Mutating a nanobody against a RinA family regulator

The target was a RinA family phage transcriptional regulator from Enterococcaceae: MGRNDYLINELDRKFANYYNYNKEIAIRKEELKMREADENIGGGKSNIRSNPVELQVIKELSDPYIVNRQLWKKGIKETLEEQDEEVKVLMELKYWGTDSWMDWASFGKKHGYSKPTIYRIRQKVLFGFARKIGEIN

The starting binder was a nanobody, numbered here sequentially along its chain: QVKLEESGGGLVQAGGSLRLSCAASGRTSSINVVGWFRQTPGKERELVAAINWFVDLTHYADSVKGRFTISRDNAKSTVYLQMNSLKPEDTAVYYCAAWLNPNYTRYWGPGTQVTVSS

The predicted pose of the binder on its target:
């Protein structure tokens, strides 16, 4: 039971973080530029030939931090696009909108849903997302 | 430790299509990224497209966006470049390159000629 709660909480945090991923990626890209300069000073052996612009592209495509955040962004967007409009609006309000401060039970009550029903909606959305990013079948 | 072999090049008329293949052999489990480069005489190789080996995350040069598609088939250890709406400017030797974990050691294939006639 705790393992499923842990997964749901992780998925929930990734979903809630949606609008921060671009900033996180941009910061990481700047870090990779600094490393490129350091490697060139030493005459590195891992790069037989380099074009700095093209080498940066390869580093970004190789970087797990960037790759994961790109995949999570895409997965969240696609998951919401698959929902009917009512569910999409609910998720936008709960995760990024005026109701984001509310716990799920109170949010459900405000929007006319019982506690079991709003939690079922949350779980369906988050498991749909989990499948898109490869966390579950 | 990885060997790359390109195929699928040739002569095609402007507006036509070609599909390049890059077959990898050897320690393919270490591959992280595969890219396609092209080179015309007197110029440096330029990156055309690249793909992450494990997921379908891609990059395209602006000059080929919307016309070229990179894809992978990990079961065959092969990366493809589908080139549509070819222009004479796409004429070049096309090279496959792979970057390997953990040090991003780069391996090149021998290249394949693509010639687009007007």

The site was helical, with the target's hydrophobic V57, I58, L61 and V67 lying among the polar R49, E54, S62 and Q70. All three of the binder's CDR loops reached it, as did framework residues F37 and L47. Nothing was measured: every structure and effect below came from a prediction model. Each round mutated the baseline, the best design up to that point.

1. V33H+T58M changed a CDR1 valine resting on the target's L61 and a CDR2 threonine that only grazed it. The pair appeared neutral for predicted binding and was not kept. H33 added contact with the target's I58 and a hydrogen bond to its S62, but the binder's Y104 left S62, perhaps cancelling the gain.

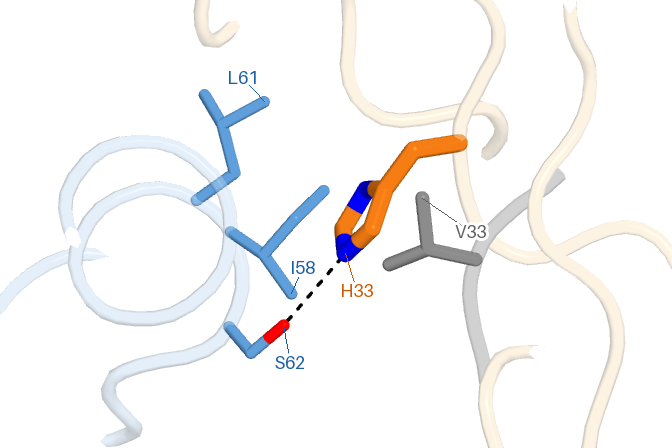
V33H beside the target's I58, L61 and S62, with the old side chain gray, the new one orange and target residues blue. Each close-up shows one of several predicted models, with close polar atoms joined by dashes; some don't hold up in repeat predictions, and the text doesn't count them.

2. T58I+W99I replaced the same threonine and a CDR3 tryptophan lying against the target's I58. The result was a tighter predicted binder and became the baseline. I99 kept that contact, while the binder's Y104 moved onto the same isoleucine, possibly using room the tryptophan had freed.

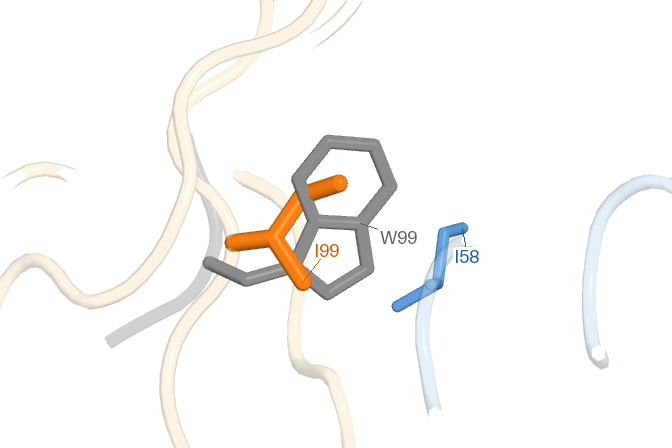
W99I by the target's I58, with the old binder overlaid on the new pose.

3. L57V+N101I+Y104H altered a CDR2 leucine on the target's I66, V67 and Q70, a CDR3 asparagine hydrogen-bonded to its S62 backbone, and the tyrosine on its L55, I58 and K59. In short, the prediction was much worse. No reliable pose emerged, so shrinking the two packing side chains was only a plausible cause.

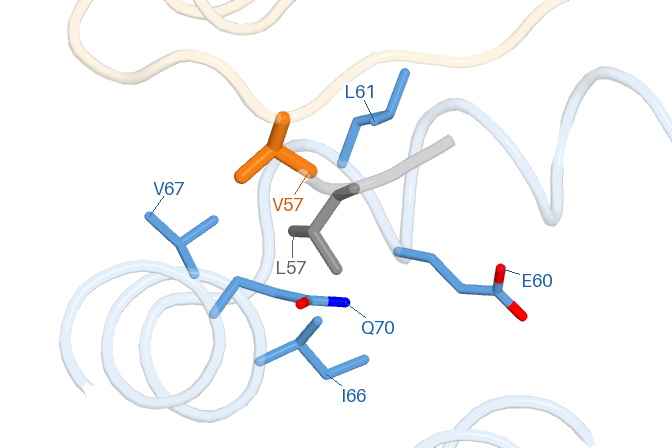
L57V with the target's L61, I66, V67 and Q70.

4. In V33Y+D56W+H59I, the valine had touched the target's L61 and S62, the CDR2 aspartate had bonded to its Q70 and K74, and the CDR2 histidine had rested on its V57. The model suggested severely compromised binding. It could not place the binder with confidence, leaving the responsible mutation unknown.

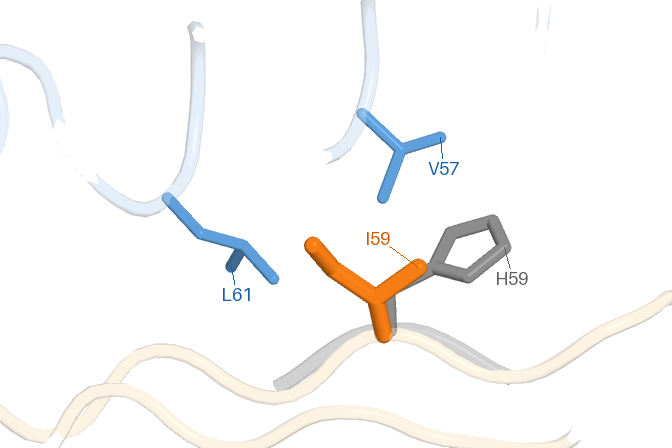
H59I near the target's V57 and L61, overlaid on the earlier pose.

5. I51L+I99V+Y104F changed a CDR2 residue at the fringe of the target's L61 and both CDR3 residues covering its I58. This variant was predicted to bind more loosely than the baseline. V99 held on, but F104 left the target's L55, I58 and K59 for S62, probably exposing hydrophobic surface.

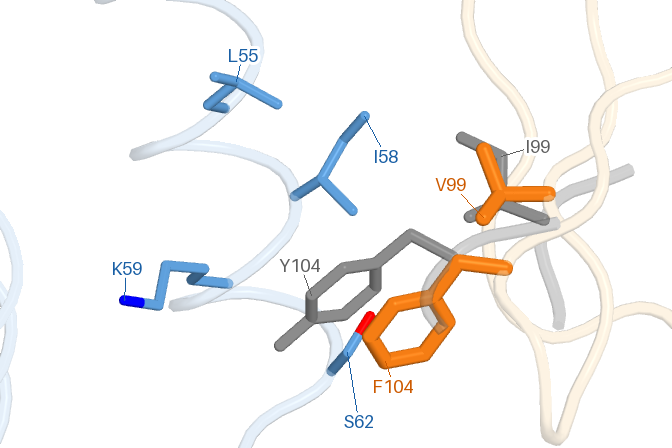
Y104F and I99V with the target's L55, I58, K59 and S62.

6. A50S+I51Y+Y104W replaced two CDR2 residues that brushed the target's L61, along with the tyrosine on its L55, I58 and K59. The computed verdict was far worse. Crowding by the larger rings was possible, but there was no trustworthy pose to check.

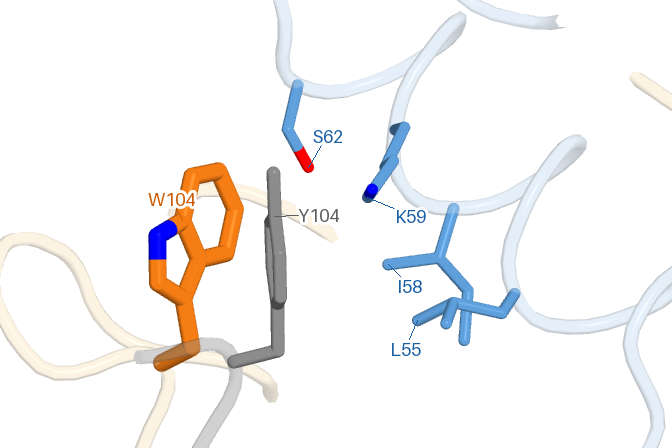
Y104W by the target's L55, I58 and K59, overlaid on the earlier pose.

7. V33S+I51V shrank the valine on the target's L61 and S62 and the isoleucine skimming L61. The mutations appeared to weaken predicted binding. S33 retained only L61 and V51 made no lasting contact. A small polar serine probably covered the leucine less well.

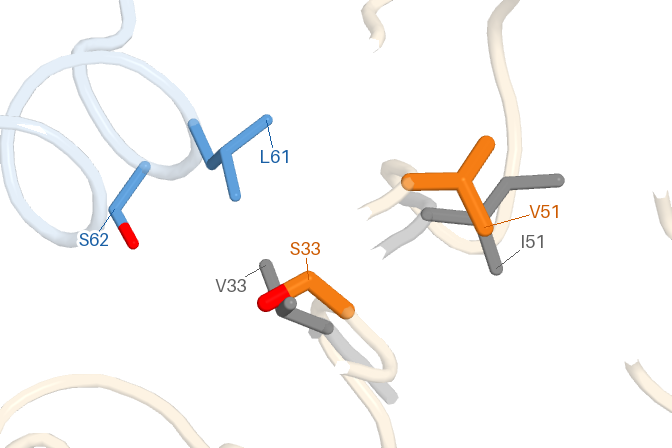
V33S and I51V with the target's L61 and S62.

8. N101M+Y104F+R106E changed three CDR3 residues: the asparagine bonded to the target's S62, the tyrosine on its L55, I58 and K59, and an arginine salt-bridged to its E54. The modelled binder was tighter and became the baseline. M101 hardly touched the target, but F104 packed against its I48, R49, L55 and I58, and E106 hydrogen-bonded to the backbone of I48 and R49. The binder's F37 and I99 also reached I48, suggesting a new hydrophobic anchor. Y104F had behaved differently in round 5, so its neighbors likely mattered.

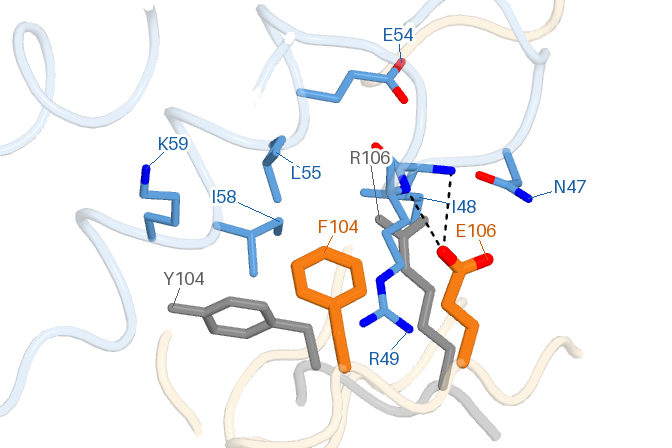
Y104F and R106E with the target's I48, R49, E54, L55 and I58.

9. H59F+I99Y+F104G altered the histidine on the target's V57 and two residues spanning its I48 and I58. In a word, the prediction was worse. F59 kept its contact, but G104 made no stable one, and Y99 and the binder's F37 both lost I48. Glycine left nothing to fill the ring's place, which probably loosened the cluster.

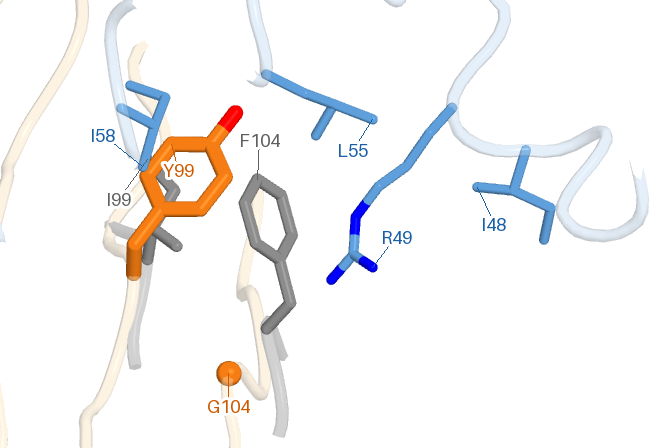
F104G and I99Y with the target's I48, R49, L55 and I58.

10. V55P+D56N+I99D changed a CDR2 valine on the target's V67 and L71, the aspartate bonded to its Q70 and K74, and the isoleucine on its I48 and I58. Predicted binding fell sharply. The pose shifted, P55 kept only L71, and N56 and D99 disengaged. Asparagine could not preserve the salt bridge, and a charge at 99 likely suited the hydrophobic patch poorly.

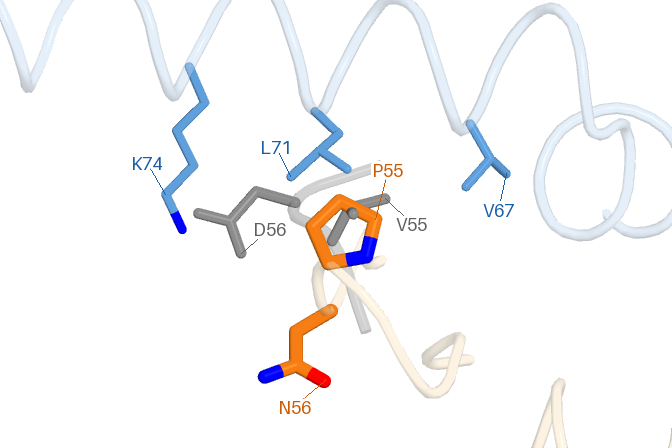
V55P and D56N with the target's V67, L71 and K74.

11. N52W+F104L+E106D replaced a CDR2 asparagine bonded to the target's L61 backbone and two CDR3 residues engaging its I48 and R49. The model gave a looser binder. In a shifted pose, W52 kept the bond and added packing, but L104 moved to the target's S62 and D106 to its N47 and I58. Abandoning I48 may have outweighed the added packing.

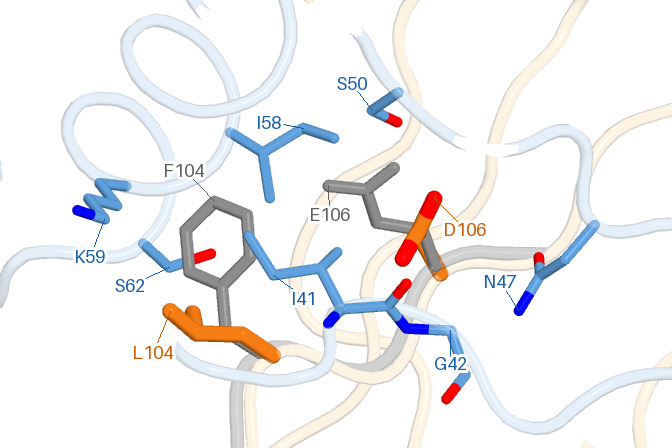
E106D and F104L near the target's N47, I58 and S62, with the old binder overlaid on the new pose.

12. N52L+L57S changed that asparagine and the leucine spanning the target's L61, I66, V67 and Q70. The computed outcome, in a word, was worse. L52 traded its hydrogen bond for packing, S57 bonded to the L61 backbone instead, and the binder's V55 lost the target's V67 and L71. Serine seemed too small to cover this surface.

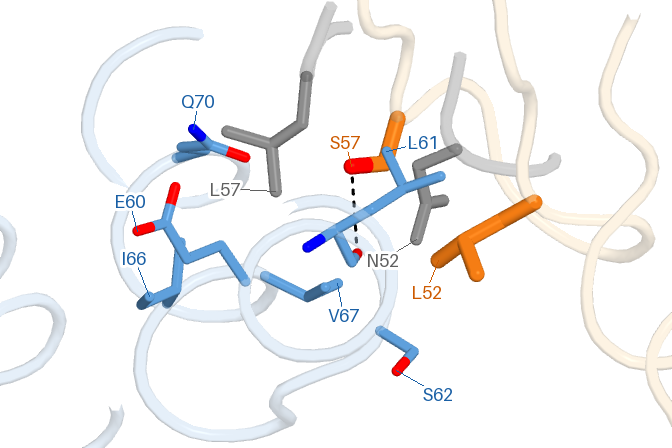
L57S and N52L with the target's L61, I66, V67 and Q70.

13. V55I+N103R enlarged the valine on the target's V67 and L71 and a CDR3 asparagine whose backbone bonded to its R49. Predicted binding appeared unchanged, and the baseline stayed. I55 touched only V67. R103 kept the bond, as expected of one made by the main chain.

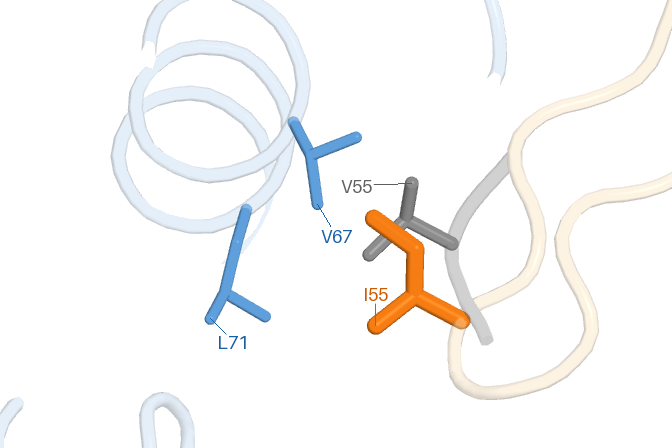
V55I with the target's V67 and L71.

14. V55I+L57Y+I58D changed the same valine, the leucine on the target's L61, I66, V67 and Q70, and a binder isoleucine barely reaching L61. The variant was modelled as tighter and became the baseline. I55 held V67 and L71, Y57 lay across the target's E60, L61, I66 and Q70, and D58 stayed peripheral. The broad ring plausibly helped, though it was never tested alone.

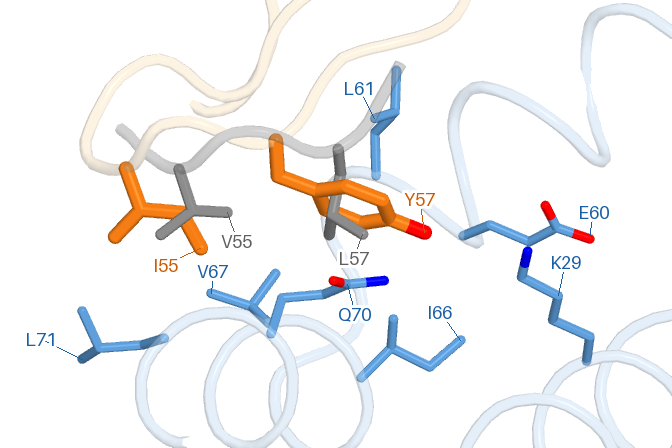
L57Y and V55I with the target's E60, L61, I66, V67, Q70 and L71.

15. D56W+Y57H+E106R replaced an aspartate now just brushing the target's K74, the new tyrosine, and the glutamate against its I48. The prediction came out much worse. The pose moved, W56 remained marginal, and H57 bonded to the target's E60 backbone but lost I66. R106 regained the salt bridge to the target's E54 while the binder's F37 lost I48, apparently a poor exchange.

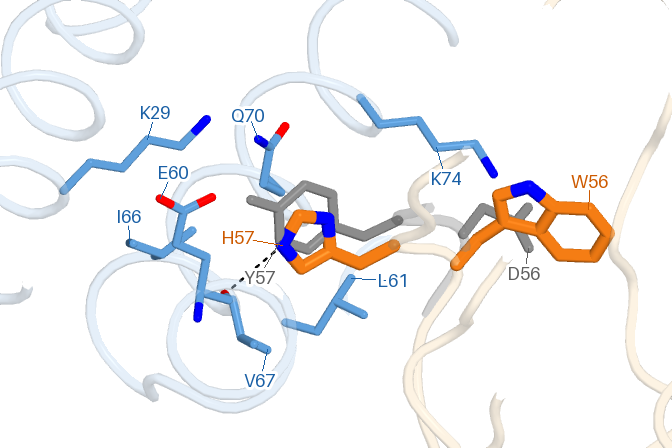
Y57H and D56W with the target's E60, L61, I66, Q70 and K74.

16. A50S+D58P+N103S changed two CDR2 residues at the edge of the target's L61 and the asparagine bonded to its R49. The model indicated badly compromised binding and found no dependable pose. The old contacts did not explain this, although proline may have distorted the binder's backbone.

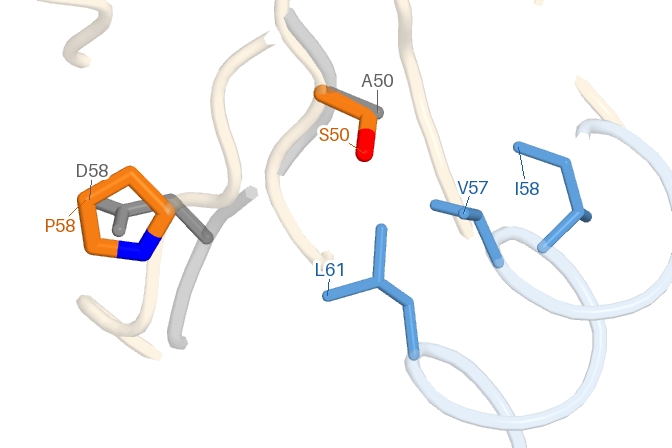
A50S and D58P near the target's V57, I58 and L61, overlaid on the earlier pose.

17. N52V+I55V+F104V put valines in place of the asparagine bonded to the target's L61, the isoleucine on its V67 and L71, and the ring on its I48, R49, L55 and I58. The result was a far looser predicted binder. V52 lost the hydrogen bond, V55 lost L71, and V104 lost R49 and I58, probably weakening both ends of the interface.

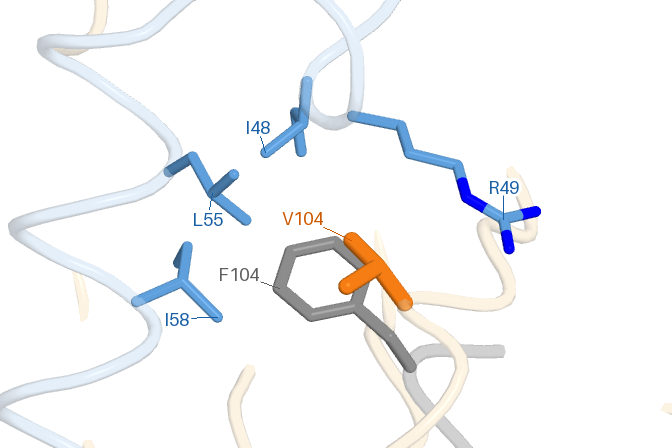
F104V with the target's I48, R49, L55 and I58.

The best design came from round 14 and carried V55I+L57Y+T58D+W99I+N101M+Y104F+R106E. It had a confidently modelled interface and was predicted to bind far better than the start: QVKLEESGGGLVQAGGSLRLSCAASGRTSSINVVGWFRQTPGKERELVAAINWFIDYDHYADSVKGRFTISRDNAKSTVYLQMNSLKPEDTAVYYCAAILMPNFTEYWGPGTQVTVSS

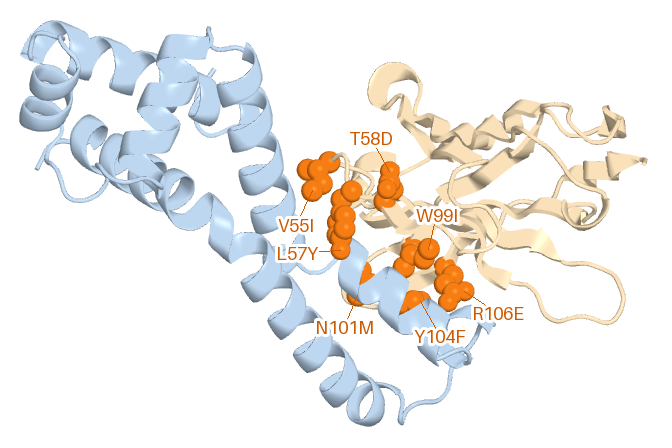
The final complex, with the target pale blue, the binder pale orange and mutated side chains as orange spheres.

The predictions favored covering two largely hydrophobic patches. Around the target's I48, L55 and I58, they favored phenylalanine at binder position 104, isoleucine at 99 and glutamate at 106, supported by framework F37 and W108. Along the target's L61, I66, V67 and L71, they favored valine at binder position 33, an aliphatic residue at 55, a large side chain such as tyrosine at 57, and asparagine at 52 to bond with the target's backbone. The binder's L47 and H59 covered the target's V57, and position 58 accepted varied side chains.

Designs fared worse in the predictions when they shrank binder position 57 or 104, put a charge at 99, or introduced proline into CDR2. Because mutations always came in groups, these preferences remained inferences about combinations.